# Design review: a nanobody against a PTS IIB subunit

The starting design is a 121-residue nanobody modelled against the lactose/cellobiose-specific IIB subunit of an Atopobiaceae phosphotransferase system (PTS).

Target sequence: MKKIDLFCSAGMSTSMLANKMQEVADAHGIQVKVEAFSSTAIDFQVEHDTPDCILLGPQVRFSFDDVNAKYGAKIPVGVIESADYGNLNGERVLKMAISLIKRGSTA

Starting design: QVQLVESGGGLVQAGGSLRLSCAASGFTSSDYMTHWYRQAPGKEREWVAAIFLGNGVTHYADSVKGRFTISRDNAKNTVYLQMNSLKPEDTAVYYCNVDALSSKNSEYDYWGQGTQVTVSS

The two are predicted to dock like this:
Amino acid sequence: MKKIDLFCSAGMSTSMLANKMQEVADAHGIQVKVEAFSSTAIDFQVEHDTPDCILLGPQVRFSFDDVNAKYGAKIPVGVIESADYGNLNGERVLKMAISLIKRGSTA
Amino acid sequence: QVQLVESGGGLVQAGGSLRLSCAASGFTSSDYMTHWYRQAPGKEREWVAAIFLGNGVTHYADSVKGRFTISRDNAKNTVYLQMNSLKPEDTAVYYCNVDALSSKNSEYDYWGQGTQVTVSS
Repeated sequence: MKKIDLFCSAGMSTSMLANKMQEVADAHGIQVKVEAFSSTAIDFQVEHDTPDCILLGPQVRFSFDDVNAKYGAKIPVGVIESADYGNLNGERVLKMAISLIKRGSTA
Repeated sequence: QVQLVESGGGLVQAGGSLRLSCAASGFTSSDYMTHWYRQAPGKEREWVAAIFLGNGVTHYADSVKGRFTISRDNAKNTVYLQMNSLKPEDTAVYYCNVDALSSKNSEYDYWGQGTQVTVSS
């Protein structure tokens, strides 16, 4: 089972998006676990419960270079598109995450 | 710094309407959601509706679909909750919330102080 971690501002929106992604995955028999965390938890999660994919919300896109430099060689890192976040488009975000996992990290 | 102030609550008879406002100051981006939550006495806080300020897309809890409308006026930095066909079970303190804003050194989760809505039977 692959682990997809969303890191965004704390709040309901990130959890709602993660839940939408999980619903799509379950409906298609895709073996993933999608969870949402505060952006401050990235280091802790990587150290204690390492994900297969790191997704950054649009509010924390400024962190992409730092996060990708630190973890991108082993864990693919992506930025959720603003429209997908706002629409809570779990399908598009899940497809992006799966594509990143399949291509592996490109650092 | 973002500050949120709710207004527009009050006492209304069942079947009536109210319009809540959430006035914000300190907006720096449109890449976040504004939410309405409500909390009735002795119950957990319940999510009601959300609007993405970037494109105006709205989301609703099933319990309020068709009766409540969330909207925005970005020029006034204000989000509204139009509540129609009110029921006694809608009685609660209503809170607006913005997803936490992030900077390089901090992350904030903003809530207003709430506005009381009371629906009499």

Every structure here is predicted, and every binding outcome is computed rather than measured. Numbering is sequential along each chain and follows no antibody scheme.

The binder's CDR3 lies across target loop residues S9, A10 and T40 and reaches target F62. CDR1 meets target S13, Q59, R61 and S82, while CDR2 covers target G86 to L88. The binder's framework adds Y37 and W47, both against target M12. Each design below mutates the parent sequence, meaning the best design up to that point.

## 1. D31→V

Binder D31, in CDR1, forms a salt bridge with target R61 and hydrogen bonds to target S82 and, through its backbone, Q59. With valine, the modelled interaction gets much weaker. No reliable pose emerges, but the loss of the carboxylate's polar pairings is a likely cause.

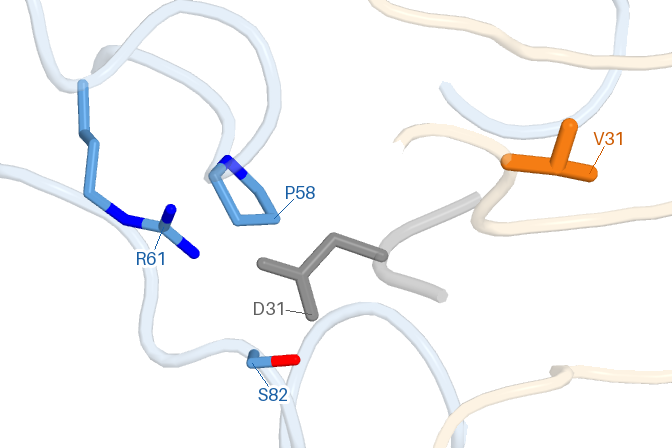
D31→V laid onto the parent's pose, with the old side chain gray, the new one orange and target P58, R61 and S82 blue. Throughout, dashed lines are the polar contacts of just the one model drawn; only those that persist from model to model count as bonds in the text.

## 2. F52→L

In CDR2, binder F52 rests on target S82 and G86. The leucine design is expected to be a weaker binder. Its placement is uncertain, though a branched side chain may cover the flat surface at a glycine less well than a ring does.

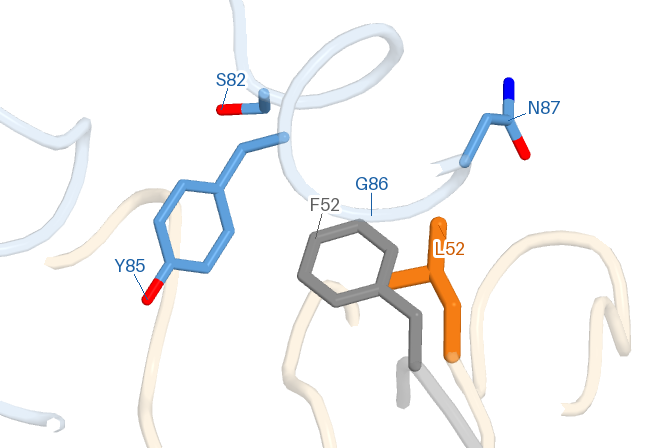
F52→L beside target S82, Y85, G86 and N87.

## 3. F52→Y

Tyrosine keeps the binder ring that lies against target S82 and G86 and adds a hydroxyl. The modelled interaction gets weaker. With no dependable pose to inspect, a poor fit for the polar tip is only a guess.

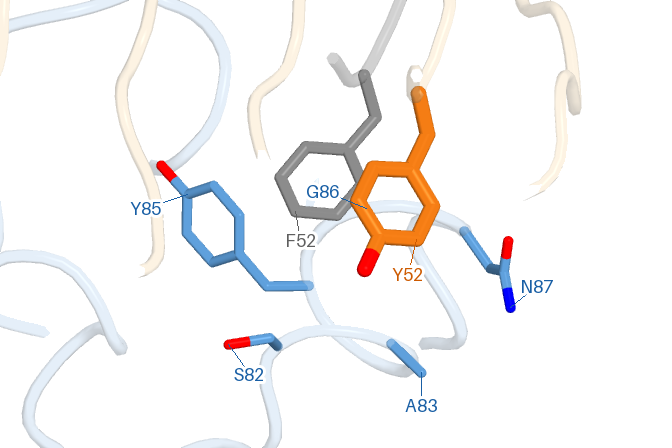
F52→Y beside target S82, A83, Y85, G86 and N87.

## 4. S103→I

Binder S103, in CDR3, only grazes target F62. Isoleucine here gives what is expected to be a weaker binder. The complex cannot be placed with confidence; the loop may have trouble accommodating a bulkier, nonpolar side chain.

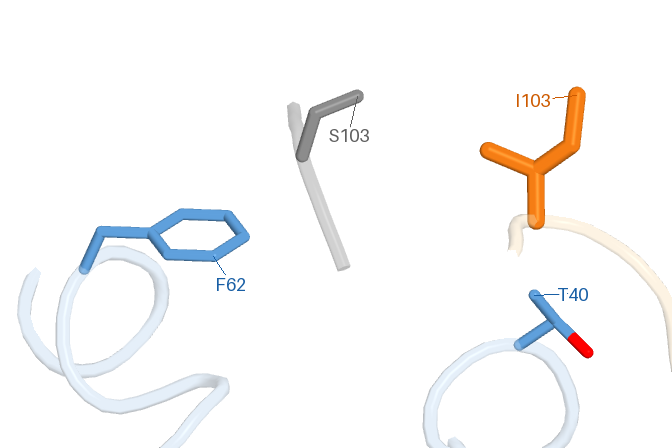
S103→I laid onto the parent's pose, near target T40 and F62.

## 5. M33→F

Binder M33, in CDR1, sits against target S13, G86 and L88. With phenylalanine, the modelled interaction gets much stronger, and this design becomes the parent sequence.

F33 keeps those partners and adds target Y85, suggesting that a broad, rigid ring fills the site better than flexible methionine. Its neighbours adjust too. Binder D31 now touches target P58, and binder D99 gains contact with target G11 and a backbone hydrogen bond to S9. Binder D31 gives up its backbone bond to target Q59, while binder H35 and F52 lose packing against target S13 and S82, respectively.

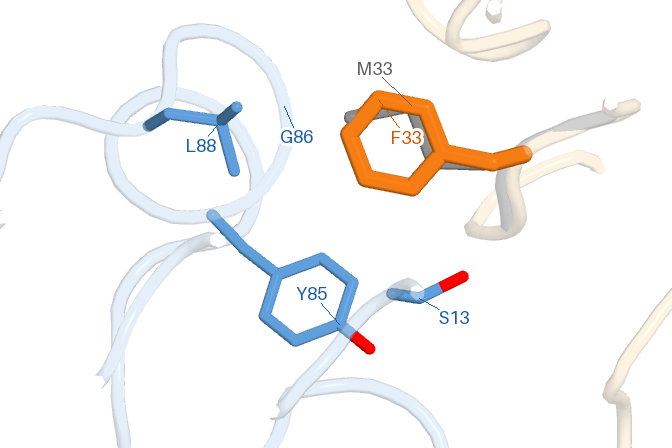
M33→F among target S13, Y85, G86 and L88.

## 6. Y32→N

In the new parent, binder Y32 makes only light contact with target Q59. Replacing it with asparagine weakens the modelled interaction. The light contact remains, but hydrogen bonds disappear between binder N55 and target N87, and between binder D99 and target S9 and M12. The tyrosine may help support the surrounding binder loops.

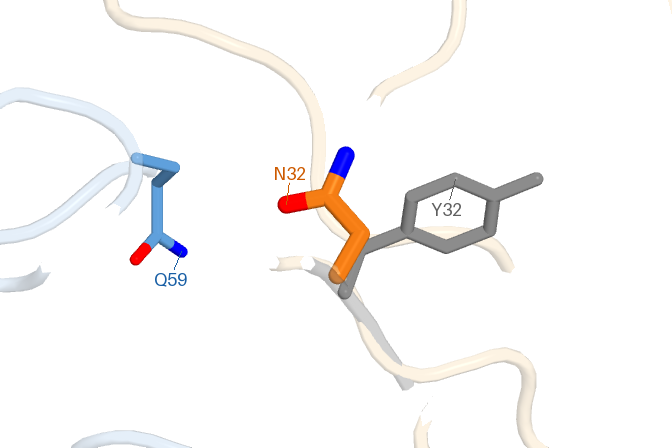
Y32→N next to target Q59.

## 7. N105→Y

Binder N105, in CDR3, has no consistent partner on the target. The tyrosine design is expected to be a much weaker binder. Y105 finds no partner either. Binder H35 regains packing on target S13, but the backbone bonds from binder D99 to target S9 and binder L101 to target Q59 are lost, so the ring may disturb the shape of CDR3.

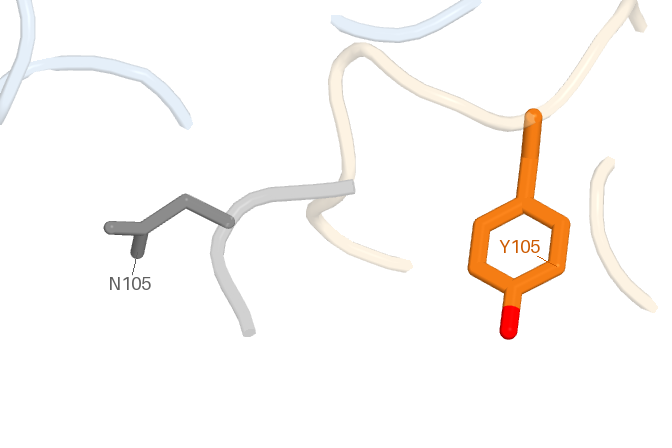
N105→Y with the parent laid onto the new pose and no target residue close enough to draw.

## 8. F52→L

Leucine is now tried alongside F33, in a parent where binder F52 lies on target Y85 and G86. The modelled interaction gets much weaker. Again there is no trustworthy pose, and the result is consistent with this patch preferring a flat ring.

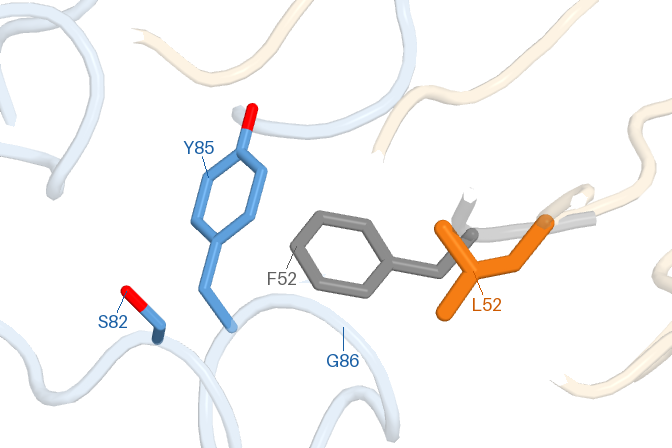
F52→L beside target S82, Y85 and G86.

## 9. D99→L

Binder D99, in CDR3, nestles against target S9, G11 and S13. It hydrogen bonds to the target backbone at M12 and S13, to the S13 side chain and, through its own backbone, to S9. Leucine is expected to make a much weaker binder. No convincing pose is found, probably because a hydrocarbon side chain cannot satisfy these hydrogen bond donors.

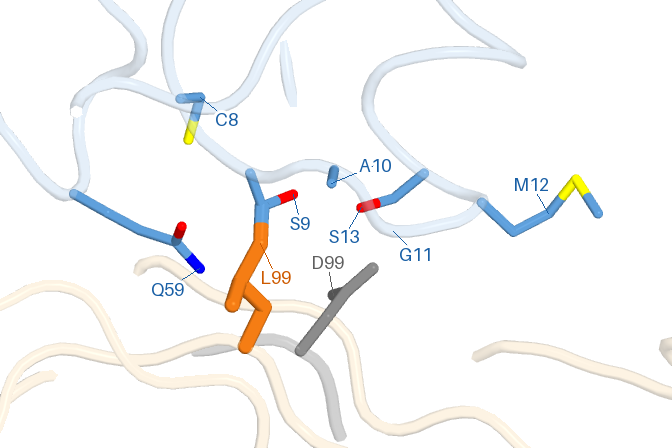
D99→L beside target C8 to S13 and Q59.

## 10. A100→S

Binder A100, in CDR3, just brushes target Q59. On changing it to serine, the modelled interaction gets much weaker. S100 lightly touches target S9, and binder D99 and L101 lose their backbone bonds to target S9 and Q59, despite some new packing nearby. The added hydroxyl may push this stretch of loop out of position.

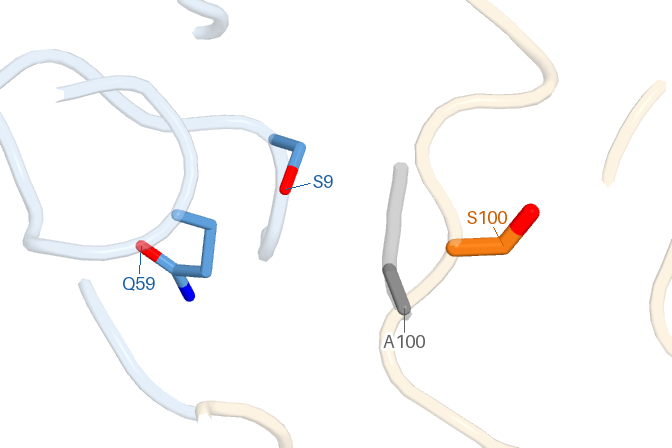
A100→S near target S9 and Q59.

## 11. D99→T

Threonine puts a neutral hydroxyl in place of the binder carboxylate that bonds to target M12 and S13. This design is expected to be a much weaker binder. T99 keeps the backbone bond to target S9 and touches S9 and A10, but the bonds to M12 and S13 vanish, and new contacts by binder D31 and E107 do not compensate. The site appears to need a carboxylate, which suits the exposed backbone NH groups at the start of a helix.

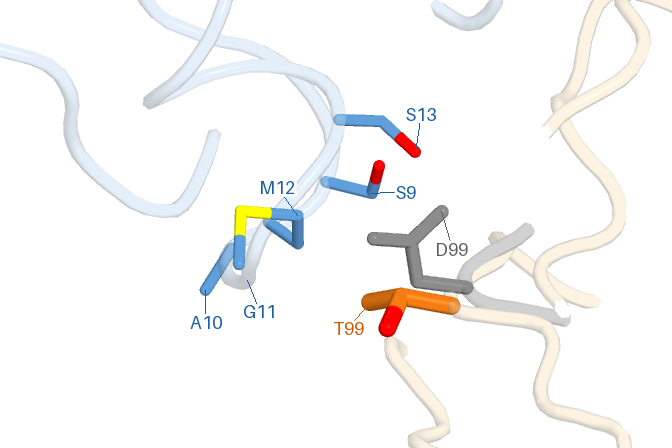
D99→T beside target S9 to S13.

## 12. D31→K

Binder D31 touches target P58, pairs with R61 and hydrogen bonds to S82. Reversing its charge weakens the modelled interaction. K31 still reaches target P58, but it loses both polar links and brings a positive charge close to R61. Together with the valine result, this points to a preference for an acid.

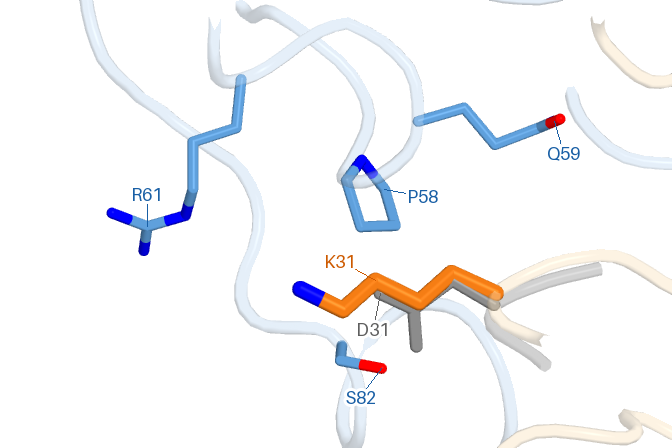
D31→K near target P58, Q59, R61 and S82.

## 13. F52→Y

Tyrosine is tried with F33 present, replacing the binder ring that covers target Y85 and G86. The result is expected to be a much weaker binder. Y52 keeps both contacts and adds a hydrogen bond to target S82, while binder D31 slips off target P58. These small changes do not explain so large a drop, and they show that an extra hydrogen bond guarantees nothing.

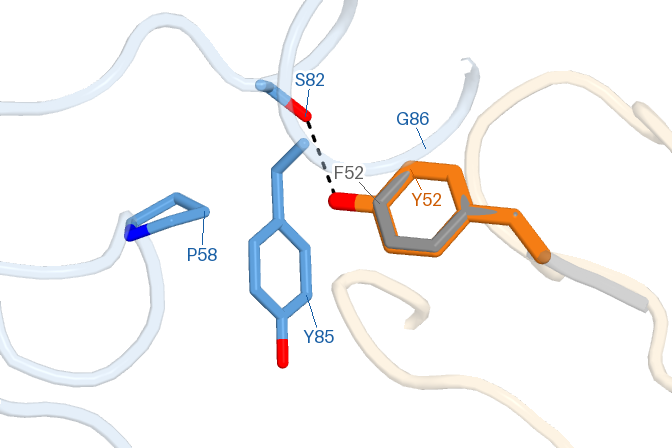
F52→Y near target P58, S82, Y85 and G86.

## 14. A100→H

Histidine replaces the binder methyl group at a position that only skims target Q59. The modelled interaction gets much weaker. H100 makes glancing contact with target S9 and A10. Binder D31 regains its backbone bond to target Q59 but leaves P58, and binder L101 leaves target F62. As with serine, a side chain larger than alanine seems to displace its neighbours.

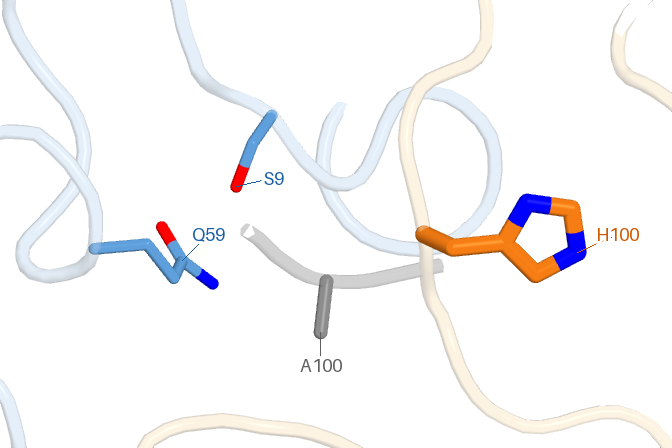
A100→H near target S9 and Q59.

## 15. L101→A

Binder L101 leans on target V60 and F62, and its backbone bonds to Q59. The alanine design is expected to be a stronger binder and becomes the parent sequence. A101 retains the backbone bond and now touches target C8, while binder D31 recovers its backbone bond to target Q59. The smaller side chain probably lets CDR3 settle closer, outweighing the lost hydrophobic contacts.

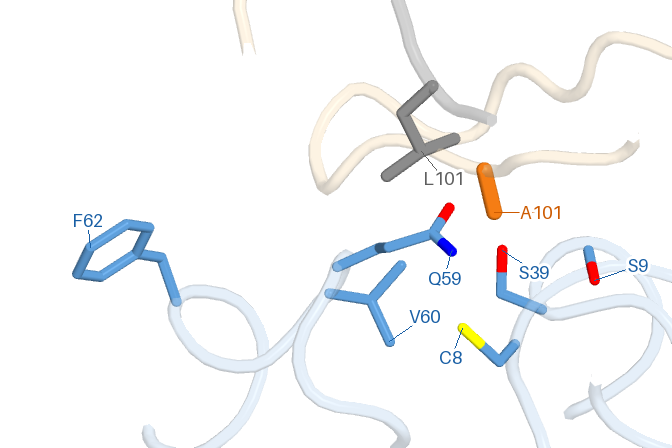
L101→A among target C8, S9, S39, Q59, V60 and F62.

## 16. S103→M

Binder S103 now runs lightly along target Q59 to S63. Methionine makes the modelled interaction much weaker. M103 has no stable contact, binder D31 and A101 lose their backbone bonds to target Q59, and binder E107 loses its bond to target S38. As with isoleucine, nonpolar bulk here may unseat the loop.

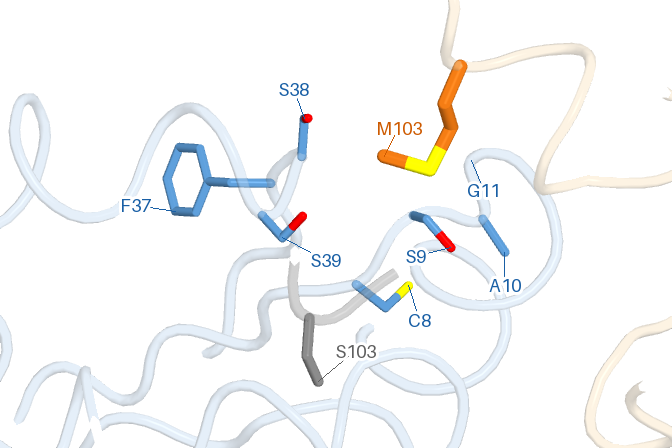
S103→M with the parent laid onto the new pose, near target C8 to G11 and F37 to S39.

## 17. A101→S

Binder A101 contacts target C8 and bonds through its backbone to Q59. With serine, the modelled interaction is essentially unchanged, so the parent keeps alanine. S101 preserves the backbone bond and trades the C8 contact for a hydrogen bond to target S39, apparently an even exchange.

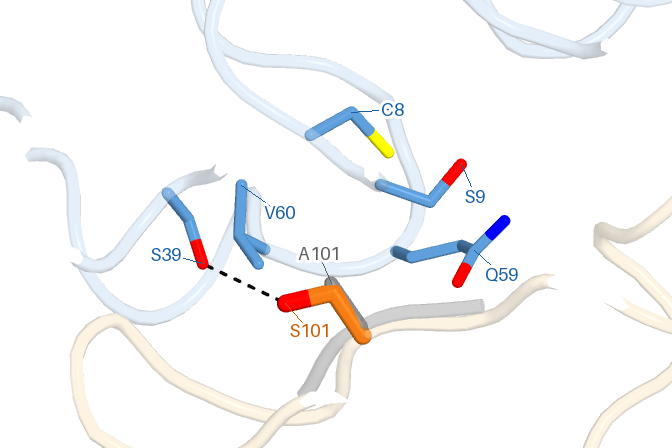
A101→S among target C8, S9, S39, Q59 and V60.

## 18. V57→A

In CDR2, binder V57 rests against target N87. Trimming it to alanine makes the modelled interaction stronger, and the mutation joins the parent sequence. A57 only grazes target G86 and N87, and nothing else changes, so the contacts leave the gain unexplained.

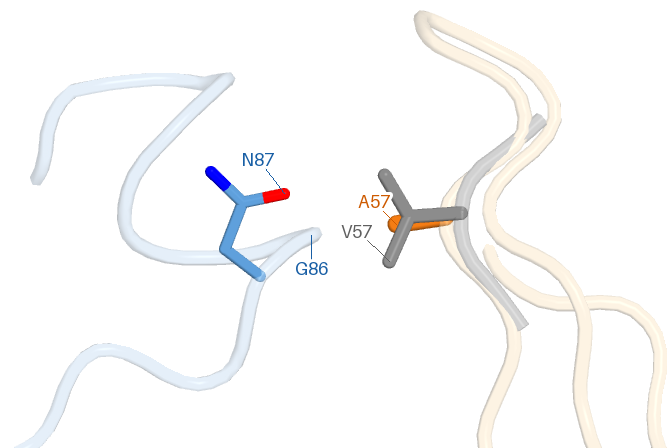
V57→A beside target G86 and N87.

## 19. S102→D

Binder S102, in CDR3, has faint contacts with target S39, Q59 and V60. The aspartate design is expected to bind about as well as the parent sequence and is not carried forward. D102 stays loosely against target Q59 and V60, while binder A101 loses contact with target C8. This side chain seems to contribute little in either form.

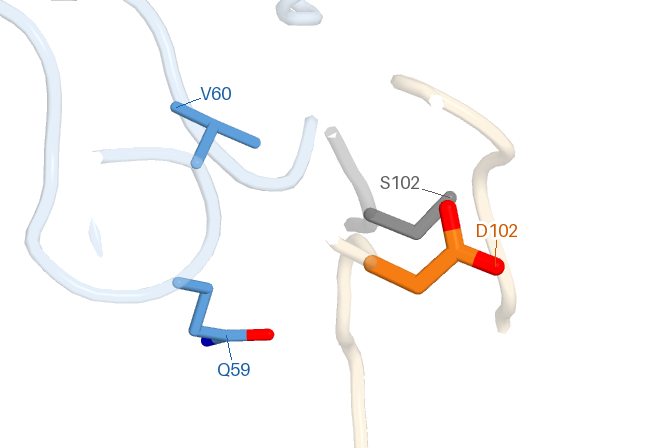
S102→D near target Q59 and V60.

## The final design and what the target wants

Design 18 is the best overall. It carries M33→F, V57→A and L101→A and is expected to be a much stronger binder than the start, with a confidently predicted interface.

Final sequence: QVQLVESGGGLVQAGGSLRLSCAASGFTSSDYFTHWYRQAPGKEREWVAAIFLGNGATHYADSVKGRFTISRDNAKNTVYLQMNSLKPEDTAVYYCNVDAASSKNSEYDYWGQGTQVTVSS

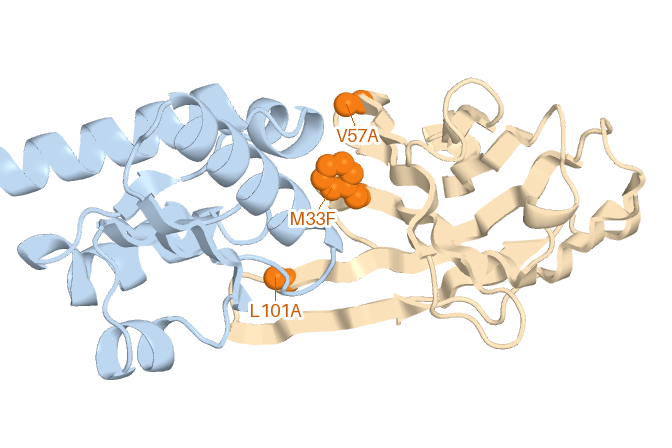
The final complex, with the target pale blue, the binder pale orange and the side chains from M33→F, V57→A and L101→A as orange spheres.

The predictions favor two acidic anchors on the binder: D99 against the target backbone at M12 and S13, and D31 against target R61 and S82. They also favor phenylalanine at binder positions 33 and 52, covering target Y85 and G86. Binder H35, Y37 and W47 surround target M12, binder N55 and H59 engage target N87, and binder E107 bonds to target A10 and S38, though none of these was mutated.

Elsewhere, the predictions mostly favor small binder side chains: alanine at 57 and 100, alanine or serine at 101, and serine at 103, with either serine or aspartate at 102. In CDR3, this probably lets the backbone approach target S9 and Q59.

The models argue against removing either acidic anchor, putting leucine or tyrosine at binder position 52, replacing binder Y32 with asparagine, or adding bulk at binder positions 100, 103 and 105. A position that makes little contact with this target is not necessarily free to change.